# Redesigning a nanobody against a RidA family protein

The target was a RidA family protein from Alphaproteobacteria: MPDDERVKALFTEWGFSDAVVTGDTVYLSGVVAALRPGETDLKLAYTRAMDRLGIILGRAGVTWDDVVEMTTYHTDIPGQMPTFKEVKHLYVKAPFPAWTAIGITRLVPDNGITEIKLVAKLPKKKDGSGTP

The starting binder, a nanobody numbered sequentially along its chain, was: EVQLVESGGGQVETGGSLRLSCQASGSTSKILLMAWFRQRPGKEREFVATIVFEDDSTTYGSSVKGRFTISRDNAKSTVYLQMNSLKPEDTAVYYCYALIKGSDSWGQGTQVTVSS

In silico complex, binder last:
């Protein structure tokens, strides 16, 4: 269980945490981008998922700049990847995280198009011996 | 887009208090959370406090918990950091951060100096 207040609010009713902080590392649970009924614009689903991930990062005391690894699971890479990359670029900036993207048959929600898994690092303080 | 302007920095003696403000302008209805980070001389940027706009829940860095309080004024799109019991180790540039639907934004920073 997390030891500090920034992660206590991330518990969910489903028996998993939105994020777990251990040492200097923040492990986020995957967030599923999903289309709402009647929705065809993938950008909307991706933006909601990325915004949710941003909130989880912020509660853990990190930002998108602190993400070191991203894994994405897509139900239709040829149909989805161009839009996913466009939306991702709004949040994920250089220097870029390590990124793995793979195709899968389906996600737990039937309307899920991509699940996004992040790992972030809290910035480490420099050793006090080397002041400017 | 959202622009952030910090204010309220300055010099204060150990044990003193300061209140920082971060005023947001632009597409402020799209803000999801705001936060304070700081960068001490020669150190990496570190987390200070976050407030999530949907439920006003707050999170604090361990080095400031119990001494600092984050709050906001919905009418003014402004977030505050009340800093009490200040120590020389709190000397830093303090940056406001906002997560907005579809992006994020940083302020330019305000200097806080805590003298012995």
């Amino acid at each position: 269980m997390p030891d500090d207040e920034r992660v206590k609010a991330l518990f969910t009713e489903w028996g998993f945490s939105d994020a777990v902080v251990t040492g200097d590392t923040v492990y986020l649970s995957g967030v599923v981008a999903a289309l709402r009924p009647g929705e065809t614009d993938l950008k909307l689903a991706y933006t909601r998922a990325m915004d949710r991930l941003g909130i989880i990062l912020g509660r853990a005391g990190v930002t998108w700049d602190d993400v070191v690894e991203m894994t994405t699971y897509h139900t239709d890479i040829p149909g989805q990847m161009p839009t996913f990359k466009e939306v991702k670029h709004l949040y994920v900036k250089a220097p870029f995280p390590a990124w793995t993207a793979i195709g899968i048959t389906r996600l737990v929600p039937d309307n899920g198009i991509t699940e996004i898994k992040l790992v972030a690092k809290l910035p480490k303080k420099k050793d006090g011996s080397g002041t400017p | 887009e959202v622009q952030l302007v910090e204010s309220g920095g300055g010099q204060v003696e150990t044990g003193g208090s300061l209140r920082l403000s971060c005023q947001a302008s632009g597409s402020t209805s799209k803000i999801l959370l705001m936060a304070w980070f700081r960068q001490r001389p020669g150190k990496e940027r570190e987390f200070v406090a976050t407030i999530v706009f949907e439920d006003d829940s707050t999170t604090y860095g361990s080095s400031v918990k119990g001494r600092f309080t984050i709050s906001r004024d919905n009418a003014k799109s402004t977030v505050y950091l009340q800093m009490n019991s200040l120590k020389p180790e709190d000397t830093a540039v303090y940056y406001c951060y906002a997560l907005i639907k579809g992006s994020d934004s940083w302020g330019q920073g305000t200097q806080v100096t805590v003298s012995s």

Every structure and binding outcome here was computed, not measured.

## Round 1

The replacements p.Lys101Glu + p.Ser103Tyr altered the binder's CDR3 loop, where Lys101 rested against target Asp51 and Ser103 grazed target Leu90 and Tyr91. Here the pair sharply lowered predicted binding. No reliable bound arrangement emerged, perhaps because glutamate brought negative charge beside Asp51.

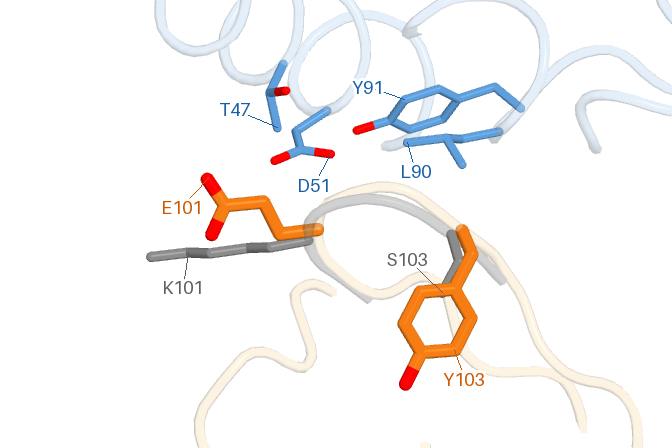
Binder p.Lys101Glu + p.Ser103Tyr, overlaid on the earlier pose, with old side chains gray, new ones orange, and target Thr47, Asp51, Leu90 and Tyr91 blue. In every panel, a dashed line is a polar contact in that particular model; the description keeps to bonds found in a majority of the models.

## Round 2

In p.Ile100Thr + p.Lys101Leu, both original residues touched target Asp51, Ile100 only faintly. As far as predicted binding went, the change was strongly detrimental. The binder could not be placed confidently; leucine may have been a poor neighbor for a carboxylate, which prefers polar partners.

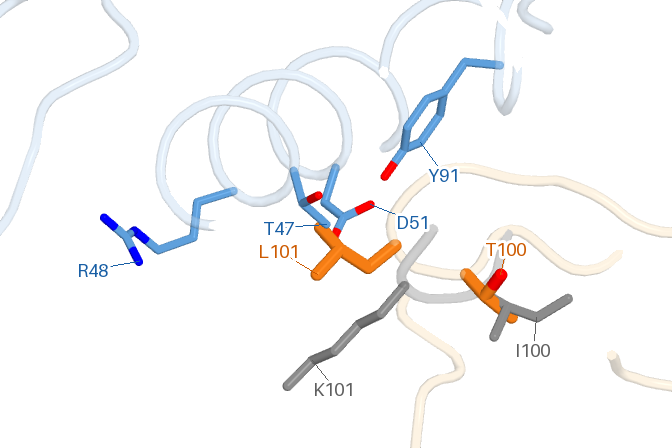
Binder p.Ile100Thr + p.Lys101Leu, overlaid on the earlier pose near target Thr47, Arg48 and Asp51.

## Round 3

Before p.Leu32Lys + p.Tyr97Phe, Leu32 in CDR1 lay against target Asp51 and Ile55, and Tyr97 in CDR3 against target Thr63. Adding the pair was expected to make binding much weaker. The pose became uncertain, possibly through loss of leucine's nonpolar packing or tyrosine's hydroxyl.

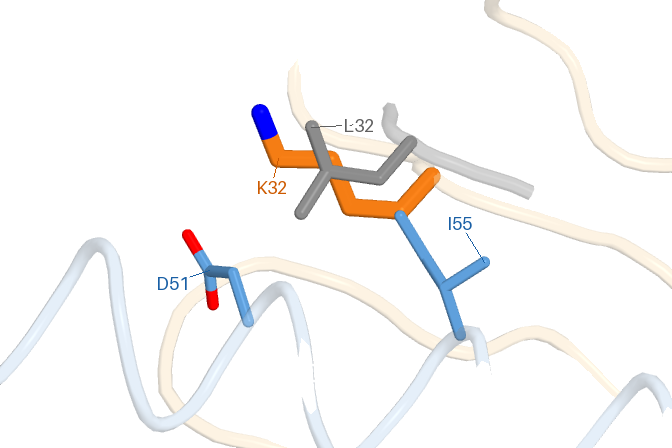
Binder p.Leu32Lys beside target Asp51 and Ile55.

## Round 4

The pair p.Val52Glu + p.Leu99Met changed two neighbors of target Ile55: Val52 in CDR2, which also met target Arg59, and Leu99, which also met target Gly54. Here modelled binding fell steeply. No dependable complex resulted. Partly burying glutamate could have been costly, as could exchanging branched leucine for flexible methionine.

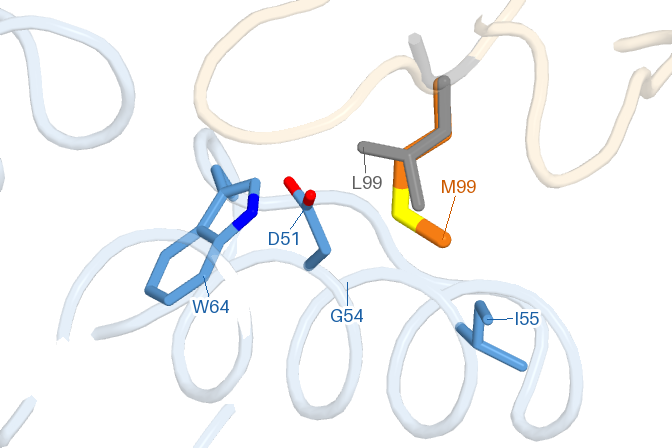
Binder p.Leu99Met, overlaid on the earlier pose near target Gly54 and Ile55.

## Round 5

With p.Leu32Lys + p.Leu33Gln, CDR1 exchanged two leucines that contacted target Ile55, Leu32 also reaching Asp51. For predicted binding, this was highly detrimental. The new contacts were unresolved, but polar side chains plausibly made a poor cover for a hydrophobic isoleucine.

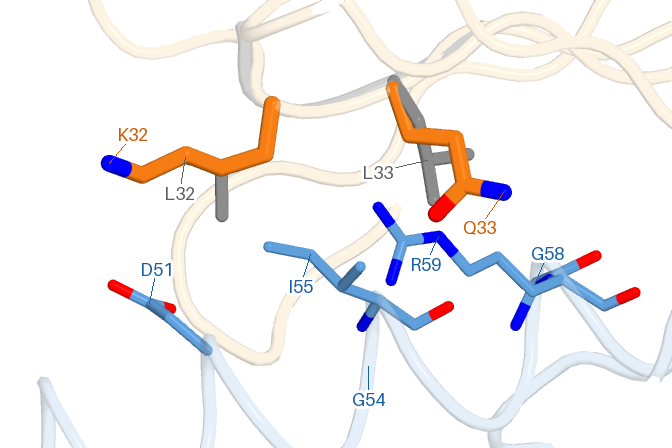
Binder p.Leu32Lys + p.Leu33Gln, overlaid on the earlier pose near target Asp51, Ile55 and Gly58.

## Round 6

Next came p.Glu54Asp + p.Gly102Ser. Binder Glu54 had no consistent partner, while Gly102 hydrogen-bonded through its backbone to target Asp51 and Tyr91. Adding these was expected to weaken binding greatly. Without a trustworthy pose the cause stayed unclear, although serine might have altered the loop's preferred shape.

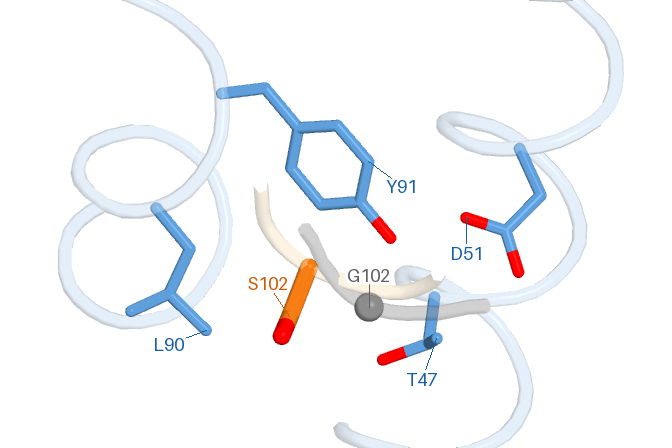
Binder p.Gly102Ser beside target Asp51, Leu90 and Tyr91.

## Round 7

The replacements p.Val52Thr + p.Gly102Thr changed the valine against target Ile55 and Arg59 and the glycine bonded to target Asp51 and Tyr91. Here they lowered computed binding severely, leaving no convincing complex. Threonine resembles valine in shape, but its hydroxyl may have suited Ile55 poorly; position 102 could equally have been responsible.

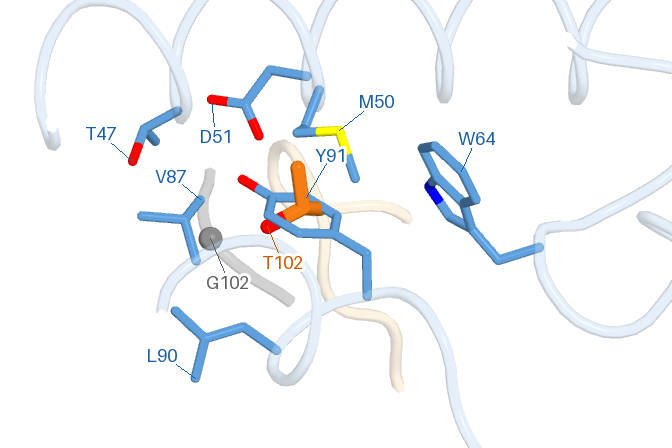
Binder p.Gly102Thr, overlaid on the earlier pose near target Asp51, Leu90 and Tyr91.

## Round 8

In p.Leu32Gly + p.Val52Ile, the side chain on target Asp51 and Ile55 was removed, and the one on target Ile55 and Arg59 enlarged. As far as modelled binding went, this was very detrimental. Placement was unreliable; one extra carbon at position 52 probably could not replace a whole leucine side chain.

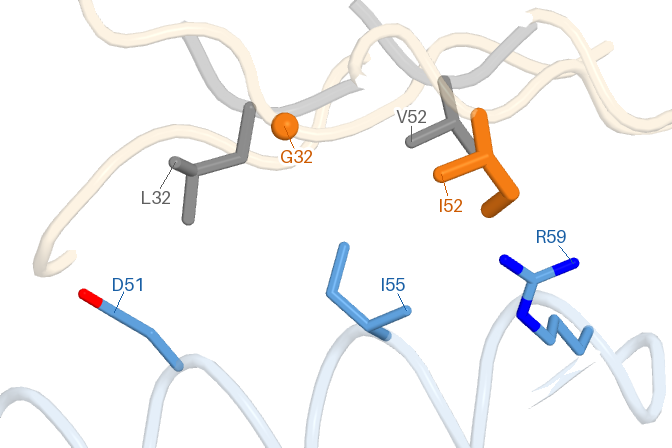
Binder p.Leu32Gly + p.Val52Ile beside target Asp51, Ile55 and Arg59.

## Round 9

Before p.Tyr97Arg + p.Leu99His, binder Tyr97 leaned on target Thr63, and Leu99 covered target Gly54 and Ile55. Adding the pair was predicted to make binding far weaker, so the starting sequence remained the working design. No clear pose emerged. Glycine leaves a flat patch on a helix, which leucine may have covered better than polar histidine.

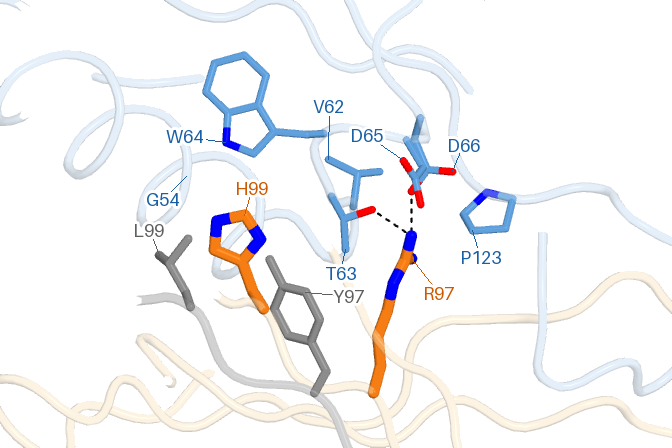
Binder p.Tyr97Arg + p.Leu99His beside target Gly54, Thr63 and Trp64.

## Round 10

The pair p.Ser57Glu + p.Lys101Thr replaced a CDR2 serine that brushed target Arg59 and the lysine against target Asp51. Here predicted binding rose, and the variant became the working design. The pose shifted, with Glu57 forming a salt bridge to Arg59 and Thr101 still resting on Asp51. The new charge pair was a likely contributor, though neither replacement was tested alone.

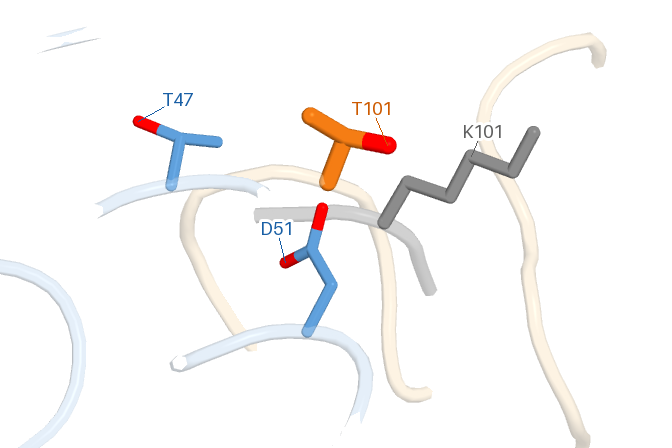
Binder p.Lys101Thr beside target Thr47 and Asp51.

## Round 11

With p.Thr101His + p.Gly102Leu, CDR3 exchanged the threonine on target Asp51 and the glycine bonded to target Asp51 and Tyr91. For computed binding, this was strongly detrimental. His101 met target Thr47 and hydrogen-bonded to Asp51, while Leu102 lay against Tyr91 without either backbone bond. Two larger neighbors together may have displaced the loop.

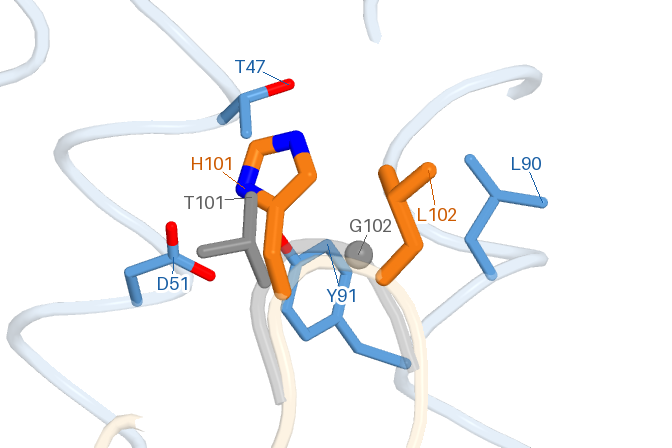
Binder p.Thr101His + p.Gly102Leu beside target Thr47, Asp51 and Tyr91.

## Round 12

The replacements p.Thr59Trp + p.Ser103Leu enlarged two lightly engaged residues: binder Thr59 by target Arg59, and Ser103 by target Leu90 and Tyr91. Adding them was expected to make binding much weaker. The complex was no longer well defined, perhaps because these edge positions lacked room for the bulk.

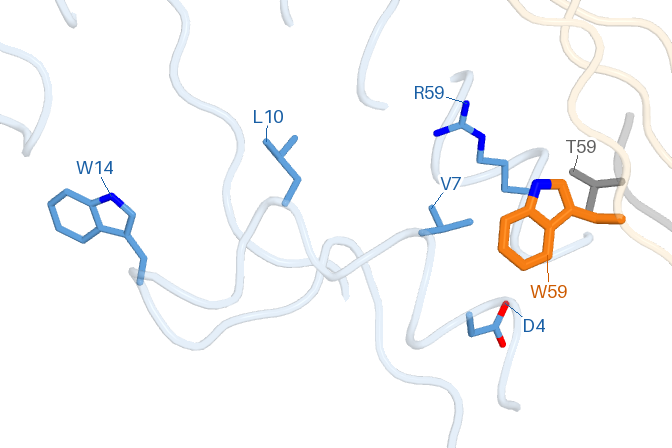
Binder p.Thr59Trp beside target Leu10, Trp14 and Arg59.

## Round 13

Before p.Thr59Asn + p.Thr101Pro, binder Thr59 skimmed target Arg59 and Thr101 sat against target Asp51. Here the pair lowered predicted binding. Asn59 gained a hydrogen bond to the Arg59 backbone and Pro101 kept touching Asp51, so the contacts did not explain the decline. Proline might have constrained the loop unfavorably.

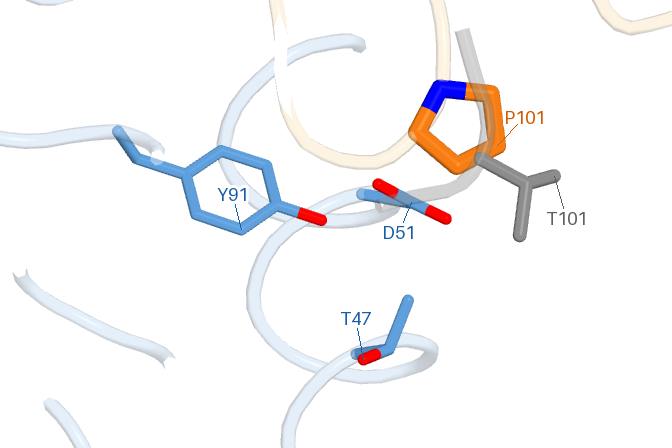
Binder p.Thr101Pro beside target Thr47, Asp51 and Tyr91.

## Round 14

The pair p.Gly102Gln + p.Ser103Glu changed the glycine bonded to target Asp51 and Tyr91 and the serine grazing target Leu90 and Tyr91. As far as modelled binding went, it was detrimental. Gln102 hydrogen-bonded to target Thr47, contacted Leu90 and Tyr91, and kept only the backbone bond to Tyr91; Glu103 brushed Leu90. Elsewhere, binder Leu99 lost its packing against target Ile55, which may have outweighed the gains.

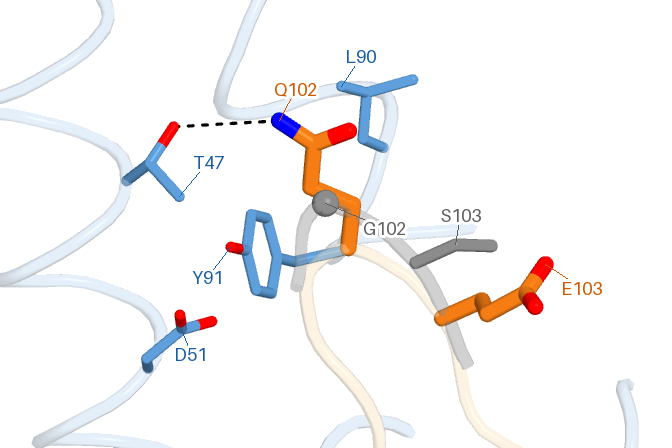
Binder p.Gly102Gln + p.Ser103Glu beside target Thr47, Leu90 and Tyr91.

## Round 15

The same two residues, facing target Asp51, Leu90 and Tyr91, underwent p.Gly102Asp + p.Ser103Gly. Adding these was predicted to weaken binding greatly. No credible pose remained; aspartate may have repelled Asp51, while the new glycine may have loosened the loop.

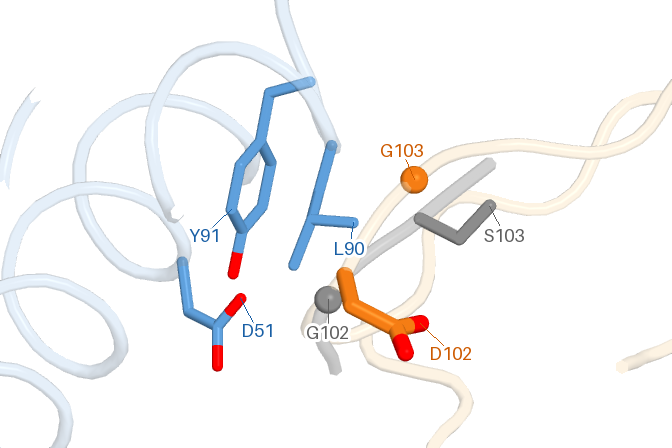
Binder p.Gly102Asp + p.Ser103Gly, overlaid on the earlier pose near target Asp51, Leu90 and Tyr91.

## Round 16

Before p.Leu33His + p.Asp55Ser, binder Leu33 had come to rest on target Gly58, and binder Asp55 formed a salt bridge with target Arg59. Here computed binding dropped sharply. The binder's position became uncertain, plausibly because a nonpolar contact and a charge pair were disturbed together.

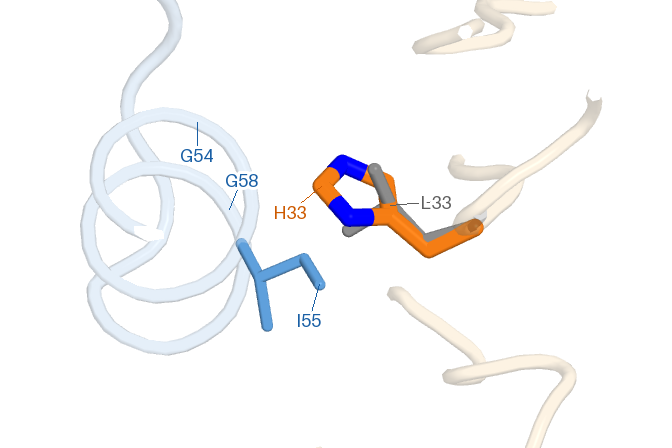
Binder p.Leu33His, overlaid on the earlier pose near target Gly54, Ile55 and Gly58.

## Round 17

In p.Ile100Val + p.Asp104Thr, both original CDR3 residues made glancing contacts, Ile100 with target Asp51 and Asp104 with target Trp64. For predicted binding, the pair was beneficial, and it joined the working design. Val100 lightly touched target Asp51 and Tyr91, and Thr104 target Trp64 and Leu90, while Gly102 lost its backbone bond to Asp51. These contacts did not explain the gain, though removing a charge near nonpolar residues might have helped.

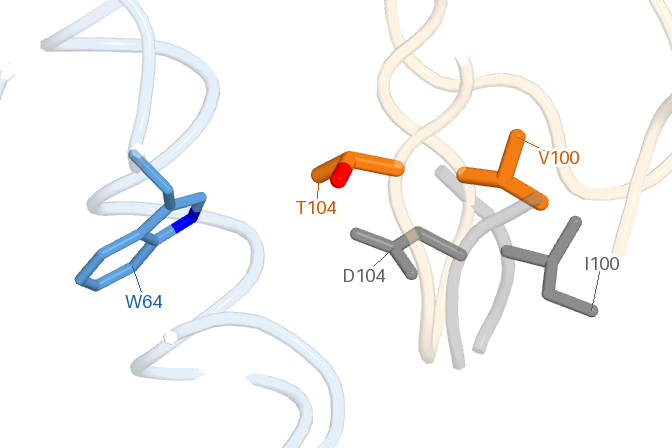
Binder p.Ile100Val + p.Asp104Thr with target Trp64.

## Round 18

The pair p.Glu54Lys + p.Gly102Leu replaced a glutamate near the like-charged target Asp4 and the glycine bonded to target Tyr91. Adding it was expected to leave binding about the same, and the working design was retained. Lys54 found no consistent partner; Leu102 kept the backbone bond and contacted target Lys43, Thr47 and Leu90. Leucine therefore seemed tolerable in this setting, although opposing effects could have cancelled.

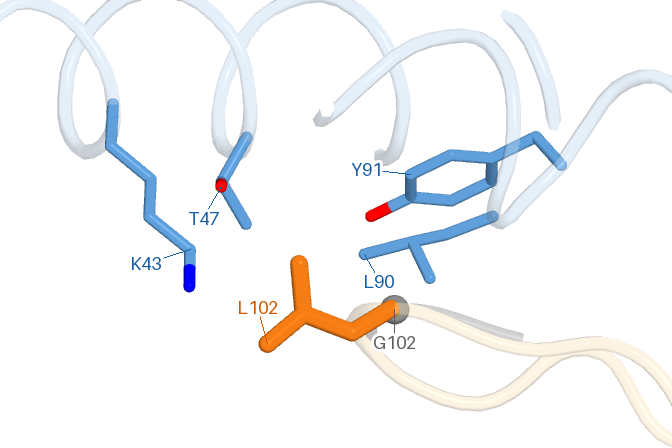
Binder p.Gly102Leu beside target Lys43, Thr47, Leu90 and Tyr91.

## The resulting design and the target's preferences

The best design carried p.Ser57Glu + p.Ile100Val + p.Lys101Thr + p.Asp104Thr: EVQLVESGGGQVETGGSLRLSCQASGSTSKILLMAWFRQRPGKEREFVATIVFEDDETTYGSSVKGRFTISRDNAKSTVYLQMNSLKPEDTAVYYCYALVTGSTSWGQGTQVTVSS

Its predicted binding was far better than the starting binder's, with moderate confidence in the modelled interface.

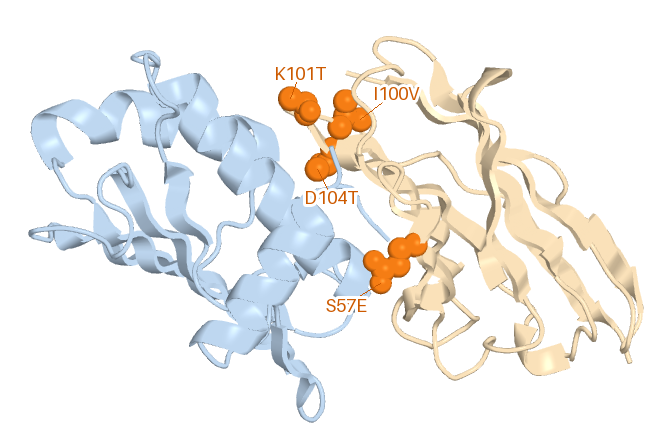
The final complex, with the target pale blue, the binder pale orange, and side chains differing from the start as orange spheres.

The predictions favored nonpolar cover for the target helix bearing Gly54, Ile55 and Gly58, supplied by binder Leu32, Leu33, Val52 and Leu99. They also favored acidic side chains at binder positions 55 and 57 to pair with target Arg59. In CDR3, the preferred design used small, polar Thr101 to hydrogen-bond with target Asp51, a backbone bond from position 102 to target Tyr91, and compact, uncharged residues at 100 and 104.

Binder aromatics Phe37, Phe47, Tyr97 and Trp106 covered the target loop at Gly61 and Thr63, while binder Arg45 paired with target Asp66; of these, only Tyr97 was varied.

The predictions disfavored variants that made the nonpolar cover polar, put acids at binder 101 or 102 near target Asp51, introduced proline at 101, or enlarged Ser103. Because replacements always came in pairs, each preference at a single position remained an inference.